# Side-chain substitutions at the interface of a minibinder with ComFB

The binder covers a largely helical surface of the competence protein ComFB from Eubacteriales, where aromatic and aliphatic side chains lie among lysines and glutamates. The starting design is an 83-residue minibinder. All structures here are computed, and their consequences for binding are estimates that no experiment has checked.

Target sequence: MIKNYMEEVVDKVLIEVLNDYKDSCHCAMCIDDIKAMALNRLPPQYICTEKGLLYTKSNELMTQFKTDIIKEVIMAIEIVTKNPRHEHSHNIIA

Starting binder: SMSKREIIEEFIDFLNEVRIRHGLEPNDEIMKEFLIAVIEDEIDSVEEIIEIFTGALEDIGASPEEFEEFNRLAEEIRKKAAQ

Structure prediction before any mutation:
């Protein structure tokens, strides 16, 4: 099954970047909004190659996009933090 | 025994050592997690994983000595995976 590997990268970048944004909300809703916004602004990355080239091709593609991914995640954090879907509460209704 | 993720990570760590020797940037934490996810999803066997990293070493231009190091690591991993 083909999948968009940009989702995996955005997940890892978000974890690392949020360590520097301790004042922003880290709730599941805000995290989902950040991921969606970043992914919608990044080209999807489907990888279809022969298995022996999988490392080389994957490394080549992600080296090209790493800086853009970090930039889009940071922008999404800033936008969602300014307009969260909830009222800046860390107490989740559940 | 070793999980598939652990096997891939061992080979990436080895490859990073070789990349440094050849003046290349090692795969950092973010890139490493991405590569593990892709290879883990697409590859089912230890032998296919070894094949992938053999190709990566060929692309770097690894020396015969570096291939011997790789083959020793691969044999250790085959033994651990068989348990």
């Amino acid at each position: 099954m083909i999948k968009n590997y940009m989702e995996e990268v955005v997940d890892k970048v978000l974890i690392e970047v949020l360590n520097d944004y301790k004042d922003s909300c880290h709730c599941a809703m805000c995290i989902d909004d950040i991921k969606a916004m970043a992914l919608n602004r990044l080209p999807p990355q489907y990888i279809c190659t022969e298995k022996g080239l999988l490392y080389t091709k994957s490394n080549e593609l992600m080296t090209q996009f790493k800086t853009d991914i970090i930039k889009e995640v940071i922008m999404a954090i800033e936008i969602v933090t300014k307009n969260p879907r909830h009222e800046h509460s860390h107490n989740i209704i559940a | 025994s070793m999980s598939k993720r652990e096997i891939i990570e061992e080979f990436i760590d080895f490859l990073n050592e070789v990349r440094i020797r050849h003046g290349l940037e090692p795969n950092d934490e973010i890139m490493k997690e991405f590569l593990i996810a892709v290879i883990e999803d697409e590859i089912d066997s230890v032998e296919e994983i070894i094949e992938i990293f053999t190709g990566a070493l060929e692309d770097i231009g690894a020396s015969p000595e570096e291939f011997e190091e790789f083959n020793r690591l691969a044999e250790e991993i085959r033994k651990k995976a068989a348990q």

The binder's second helix lies across target Y5, V9, V13, L54, S58 and M62, while its first and third helices and the loop after the first converge on target Y55. Target K3, E8, K12, E16, K51 and K66 supply charges. Each candidate carries several substitutions, always in the binder, and is compared with the running best, initially the starting design.

## 1. N27E/D41E/D59E

Binder N27, in the loop, hydrogen-bonds to target Y55 and N59. Binder D41 pairs with target K3 and hydrogen-bonds to Y5, and binder D59 bonds to target T56. The variant is predicted to bind less strongly than the running best. E27 keeps its hydrogen bonds, but E41 loses target Y5 and E59 hardly reaches T56. Glutamate may be too long for the bonds the aspartates made.

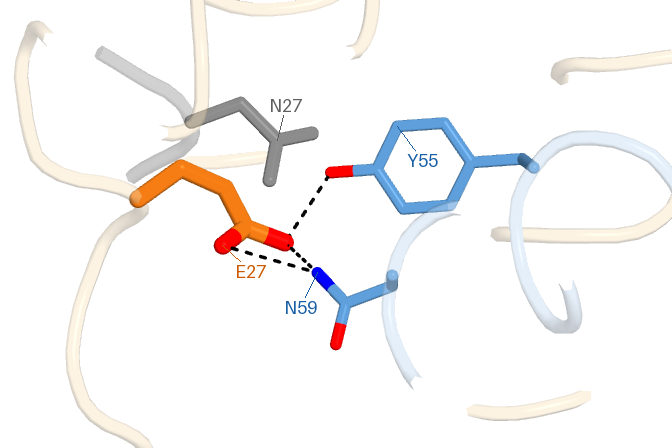
N27E beside target Y55 and N59, with the old side chain gray, the new one orange and target residues blue. Dashes in these pictures mark polar contacts in a single prediction; a bond that most other predictions lack is treated as absent in the text.

## 2. E29R/E33T/E42Y

On the second helix, E29 grazes target E16, E33 forms a salt bridge with target K12, and E42 bonds to target Y5 and touches L54. Predicted binding is on par with that of the running best, which stays. R29 gains a salt bridge to target E16 as T33 gives up the one to K12, and Y42 bonds to the backbone of target T49 in place of Y5. These exchanges plausibly cancel.

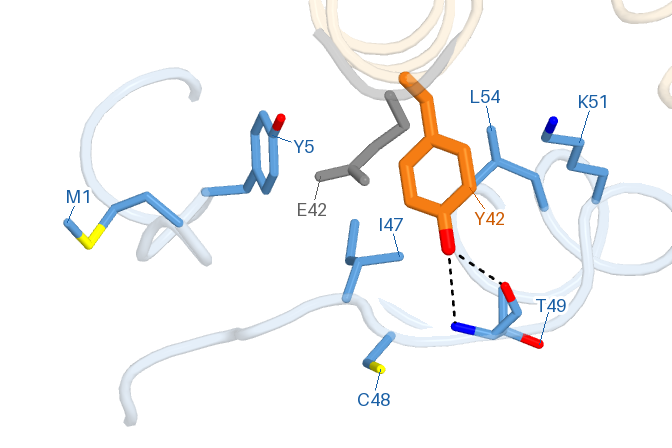
E42Y with target Y5, T49 and L54.

## 3. R19Y/I39Y/F53I

R19 in the first helix and I39 in the second only brush target Y55, whereas F53 in the third rests against it. The variant's modelled binding underperforms the running best. Both new tyrosines reach target Y55, but I53 has no steady contact, and binder N27 and L35 lose target N59. The added rings may disturb their neighbors more than they contribute.

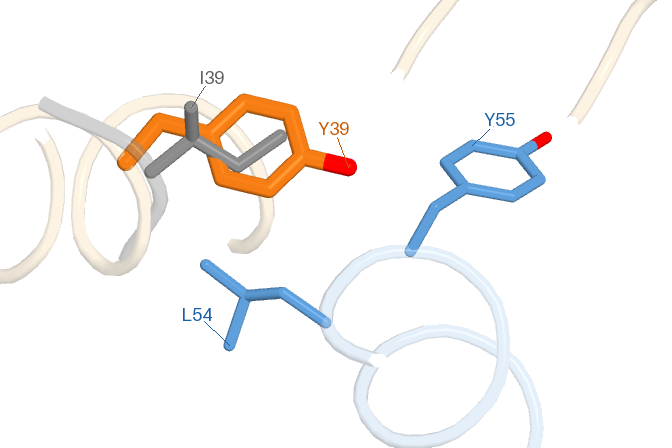
I39Y with target L54 and Y55.

## 4. L15V/R19Q/F34L

L15 lies against target Y55, R19 skirts it, and F34, midway along the second helix, spans target Y5, V9, S58 and M62. Association is predicted to be disfavored relative to the running best. V15 and Q19 scarcely meet target Y55, and L34 retains only V9 and M62. The smaller side chains probably leave the interface underfilled.

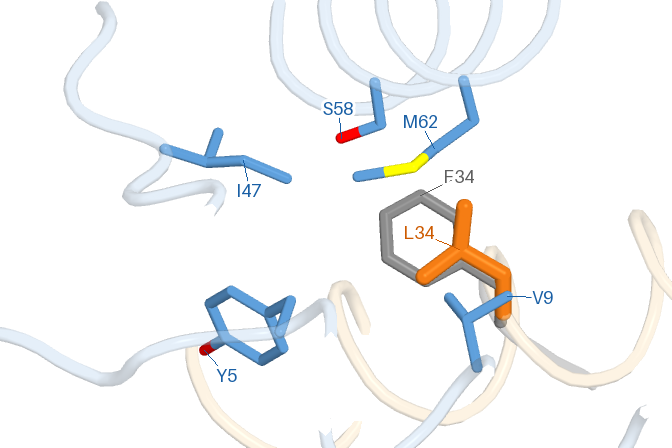
F34L with target Y5, V9, S58 and M62.

## 5. R19D/F34L

The same phenylalanine, lying between target Y5 and M62, is replaced along with R19 at the edge of target Y55. This variant is expected to bind less strongly than the running best. D19 makes no lasting contact, and L34 again loses target Y5 and S58. The repeated loss suggests that leucine cannot cover the ring's footprint, although position 19 changes both times.

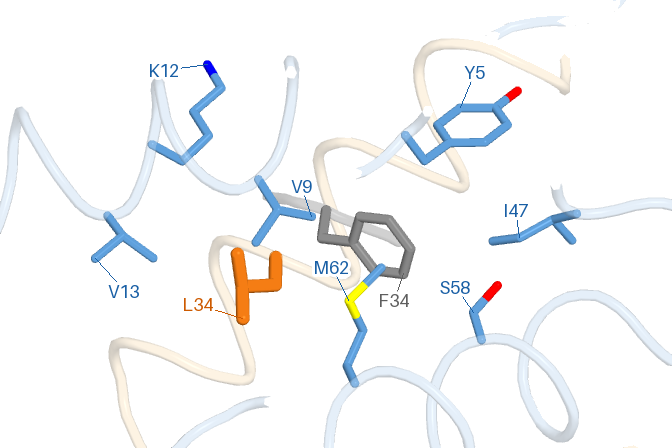
F34L with target Y5, V9, K12, V13, S58 and M62.

## 6. N27V/D28Q/E33Y

N27 hydrogen-bonds to target Y55 and N59, while D28 and E33 form salt bridges with target K66 and K12. Computed binding is far weaker than that of the running best. The binder cannot be placed reliably, so its new contacts are unknown. Removing the loop's hydrogen-bonding amide and both charges together may leave too little to orient it.

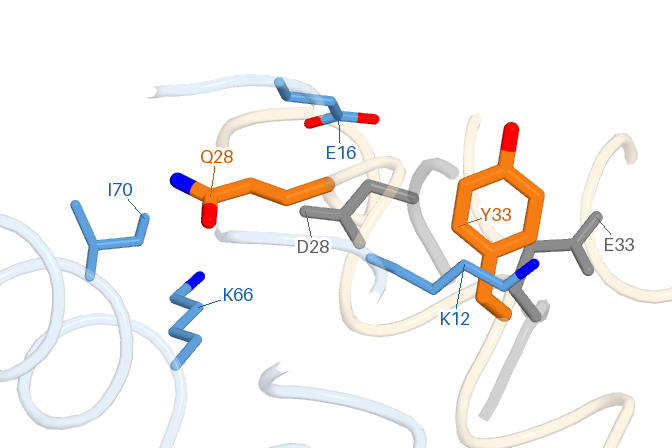
E33Y and D28Q with target K12, E16 and K66.

## 7. F34Y/V38I/E48D/I52H

F34 and V38 cover the patch around target Y5, while in the third helix E48 pairs with target K51 and I52 touches target Y55. Predicted binding falls far short of the running best. No dependable binding geometry emerges. A hydroxyl at 34 or an imidazole at 52 could be costly to bury, but the four effects cannot be separated.

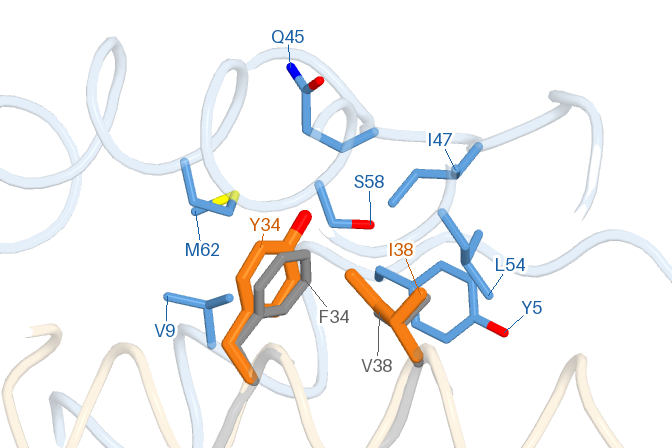
F34Y and V38I, with the variant laid onto the earlier design's pose, near target Y5, V9, L54 and M62.

## 8. R19W/E33A/L35F/D41N

R19 borders target Y55, L35 sits against target Y55, S58 and N59, and E33 and D41 pair with target K12 and K3. Modelled association is strongly disfavored relative to the running best. The arrangement of the complex is uncertain. Larger rings may crowd target Y55 just as the lysines lose their acidic partners.

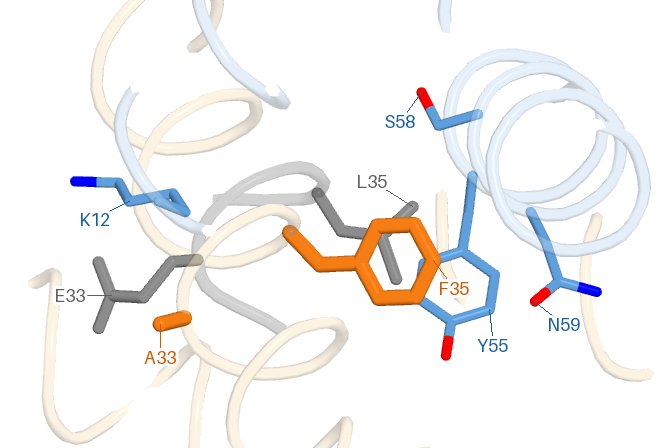
L35F and E33A with target K12, Y55, S58 and N59.

## 9. V38T/D41E

V38 contacts target Y5, I47 and L54, and D41 bonds to target K3 and Y5. The variant is predicted to bind less strongly than the running best. T38 keeps only target Y5, while E41 retains the K3 salt bridge but approaches the like charge of target E8. Lost nonpolar contact and repulsion are both plausible causes.

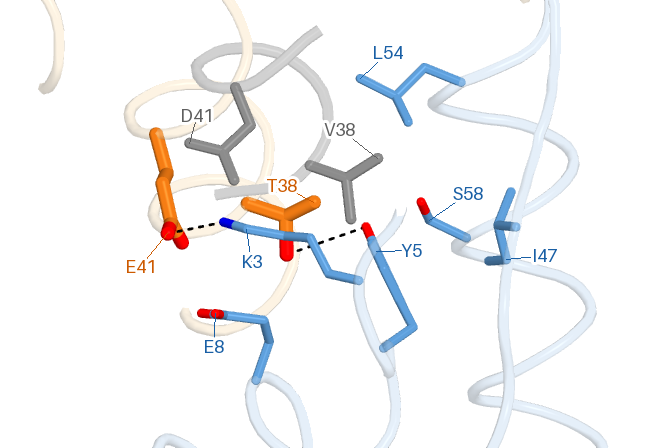
V38T and D41E with target K3, Y5, E8, I47 and L54.

## 10. I12S/L15Y/F34Y/A37F

Binder I12 has no regular target contact, L15 touches target Y55, F34 spans target Y5 to M62, and A37 faces target E8. Expected binding is much weaker than that of the running best. The model gives no trustworthy placement. Three enlarged side chains may not fit, and serine at 12 could loosen the binder's own fold.

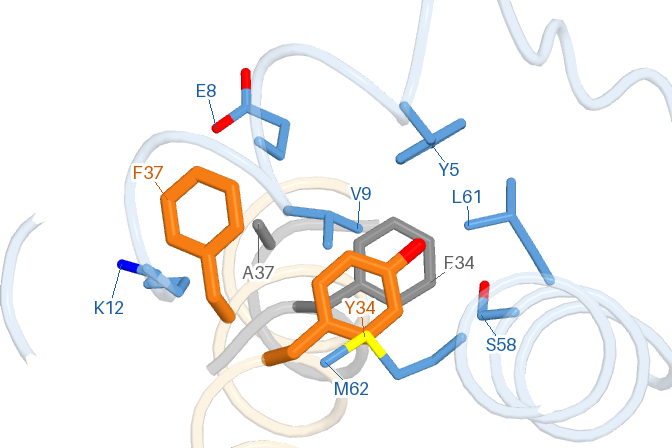
F34Y and A37F with target Y5, E8, V9, K12 and M62.

## 11. I39Q/G55N

I39 only brushes target L54 and Y55, and binder G55, in the third helix, makes no steady contact. The variant's computed binding underperforms the running best by a wide margin. Its position on the target is unresolved. The original contacts do not explain so large an effect, which might arise within the binder itself.

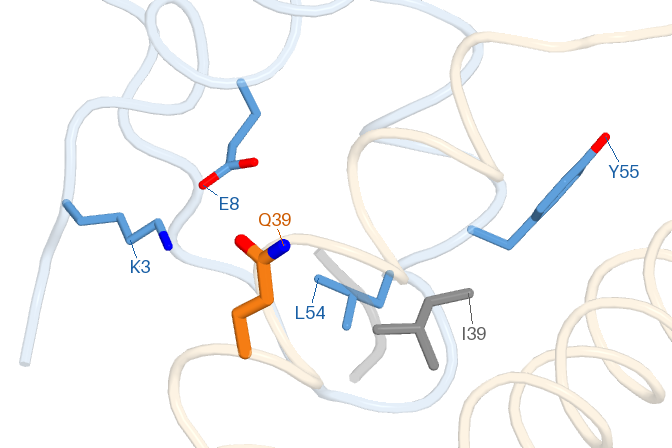
I39Q, with the variant laid onto the earlier design's pose, near target L54 and Y55.

## 12. D41I/I52V

D41 holds target K3 by a salt bridge and Y5 by a hydrogen bond, and I52 lies against target Y55. Predicted association is favored over the running best, and both substitutions are carried forward. I41 rests against target K3 and E8, and V52 meets target K51, L54 and Y55. Binder E48 and E51 also settle against target K51, though E33 loses its salt bridge. Lysine and glutamate have hydrocarbon stems, and covering these may be worth more than exposed ion pairs.

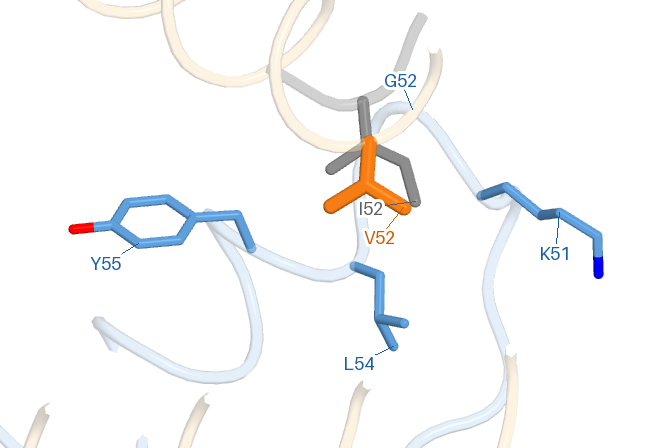
I52V with target K51, G52, L54 and Y55.

## 13. N27H/I30L/A37S

N27 began with bonds to target Y55 and N59, I30 against target V13 and E16, and A37 against target E8. The variant is predicted to bind more strongly than the running best and replaces it. H27 both hydrogen-bonds to target Y55 and lies against it, L30 reaches target K12, V13, M62 and K66, and S37 bonds to target E8. Each offers a plausible gain, but none is tested alone.

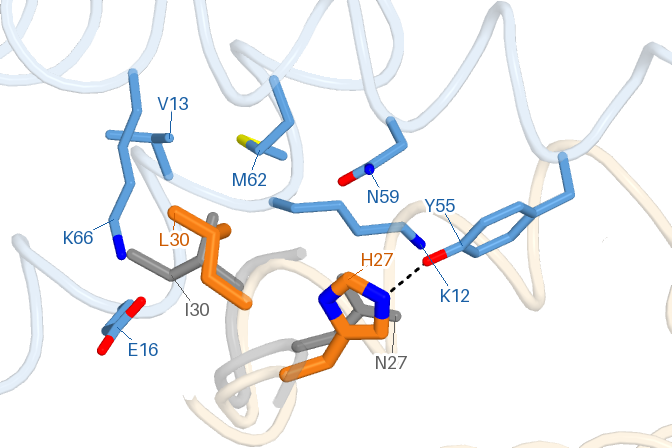
I30L and N27H with target K12, V13, Y55, M62 and K66.

## 14. H27M/M31H/I43E

H27 engages target Y55, M31 lies on target N59 and M62, and I43, in the loop after the second helix, touches target K51 and L54. Modelled binding is far weaker than that of the running best. M27 nearly loses target Y55, H31 adds a hydrogen bond to target S58, and E43 pairs with target K51 but leaves L54. The new polar bonds apparently cannot repay the lost contacts.

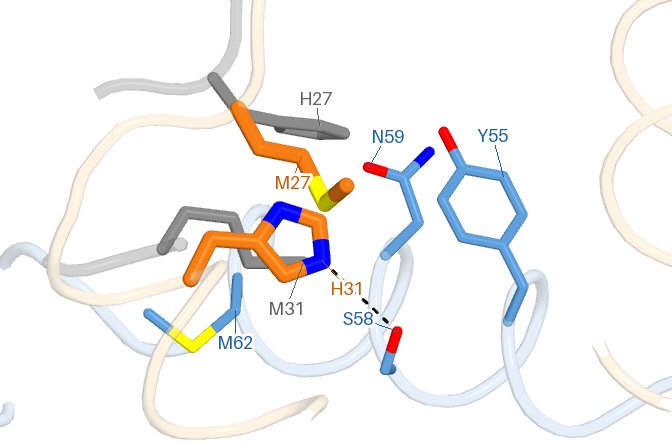
M31H and H27M with target Y55, S58, N59 and M62.

## 15. S37D/I41A/E42D

S37 bonds to target E8, I41 covers target K3, Y5 and E8, and E42 contacts target Y5 and L54. The variant's predicted binding underperforms the running best. D37 and D42 form salt bridges with target K12 and K3, but A41 barely reaches the target, and D42 keeps its bond to Y5 while losing L54. Again, added ion pairs seem a poor exchange for nonpolar coverage.

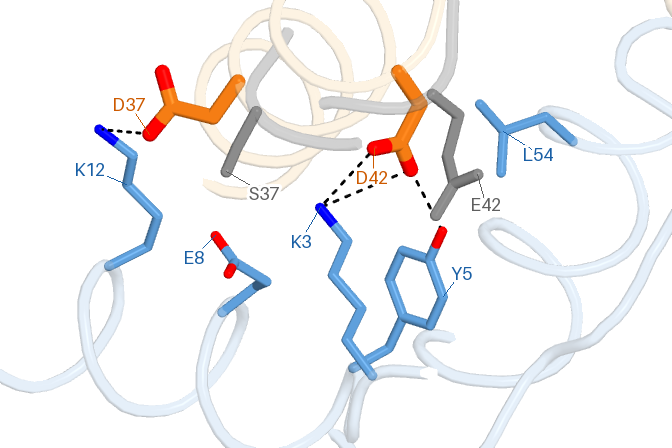
E42D and S37D with target K3, Y5, E8, K12 and L54.

## 16. F34H/S37G/V52H

F34 now touches target E8 as well as Y5, V9, S58 and M62. S37 bonds to target E8, and V52 meets target L54 and Y55. Computed association is heavily disfavored relative to the running best. No reliable complex is obtained. Polar imidazoles probably suit these nonpolar sites badly, and glycine may weaken the second helix.

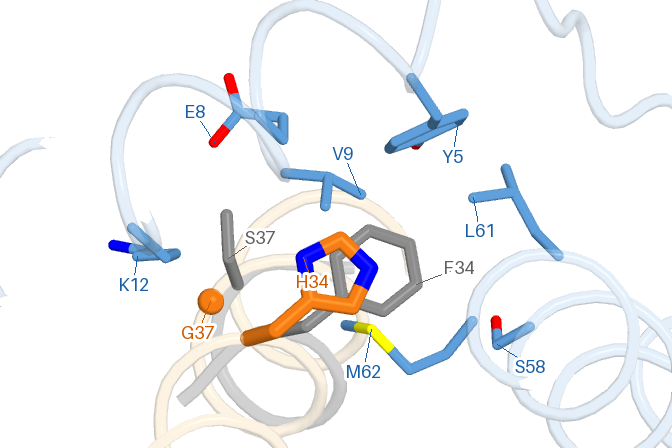
F34H and S37G, with the variant laid onto the earlier design's pose, near target Y5, E8, V9 and M62.

## 17. F34M/V38T

F34 and V38 share target Y5, with F34 extending to M62 and V38 to L54. The variant is expected to bind less strongly than the running best. M34 shifts from target Y5 toward V13 and K66, while T38 bonds to target S58 but leaves L54. Binder L30 also loses target K12 and M62. A flexible chain and a polar neighbor appear to fit this patch less well.

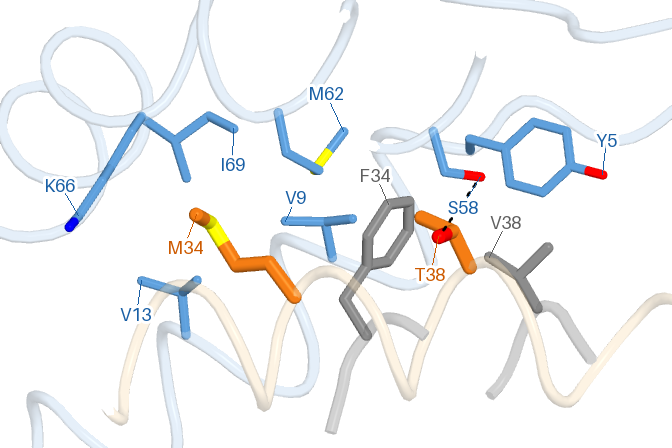
F34M and V38T with target Y5, V9, V13, S58, M62 and K66.

## 18. L30V/E48D/A56G/D59N

L30 contacts target K12, V13, M62 and K66. In the third helix, E48 pairs with target K51, A56 touches target Y55, and D59 bonds to target T56. Predicted binding is stronger than that of the running best, so all four substitutions are kept. V30 exchanges target K66 for E16, D48 preserves the salt bridge, and binder G56 and N59 barely meet the target. The contacts do not explain the gain, though shorter side chains may let the helices sit closer.

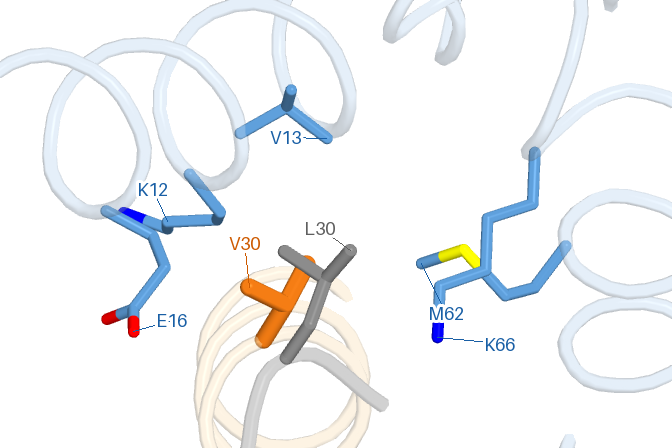
L30V with target K12, V13, E16, M62 and K66.

## 19. S37A/D48E/V52I/G56A

These substitutions restore starting residues where S37 bonds to target E8, D48 and V52 contact target K51, V52 also meets L54, and G56 grazes target Y55. Modelled binding falls well below the running best. A56 regains target Y55 and E48 keeps the salt bridge, but A37 and I52 make only glancing contact, and binder R19 loses a hydrogen bond to target Y55. Added bulk may push the third helix away, compounding the loss of the serine's bond.

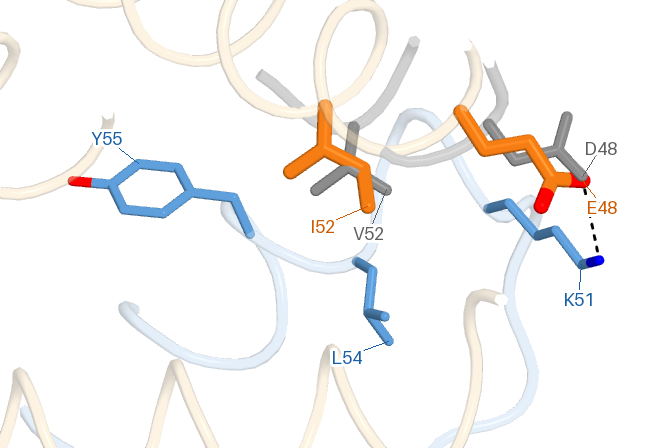
V52I and D48E with target K51, L54 and Y55.

## What the target asks of a binder

The best design overall is candidate 18, which differs from the start by N27H/I30V/A37S/D41I/E48D/I52V/A56G/D59N. Its interface is modelled with confidence, and it is predicted to bind far more strongly than the starting design.

Final binder: SMSKREIIEEFIDFLNEVRIRHGLEPHDEVMKEFLISVIEIEIDSVEDIIEVFTGGLENIGASPEEFEEFNRLAEEIRKKAAQ

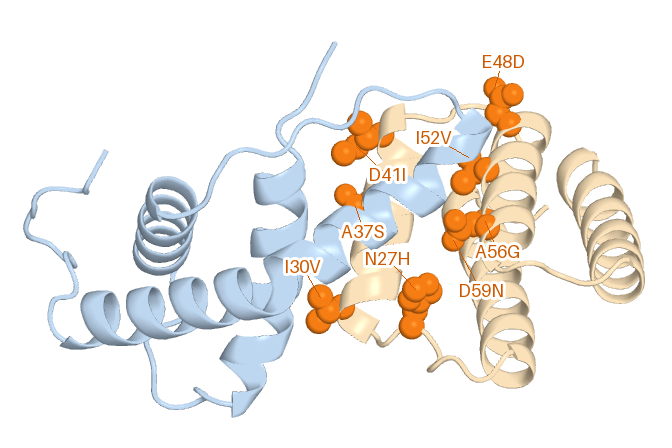
The final complex, with the target pale blue, the binder pale orange and side chains that differ from the start as orange spheres.

Because substitutions come in groups, preferences at single positions are inferences. The predictions favor a mostly nonpolar second helix: phenylalanine at 34 over target Y5, V9 and M62, valine at 38 against target Y5 and L54, isoleucine at 41 over the stems of target K3 and E8, and valine at 30 with methionine at 31 around target M62. Target Y55 is best surrounded by binder L15 and L35, with hydrogen bonds from R19 and H27. Near target K51 and L54, the preference is for isoleucine at 43 and compact third-helix residues, namely D48, V52 and nearby G56. The favored polar partners include binder S37 for target E8, E42 for Y5, D28 for K66 and D48 for K51.

The predictions argue against replacing F34, since every candidate with leucine, methionine, tyrosine or histidine there fares worse. They also disfavor threonine at 38, glutamate at 41, histidine at 52, several large rings added at once, and salt bridges gained at the expense of nonpolar contact.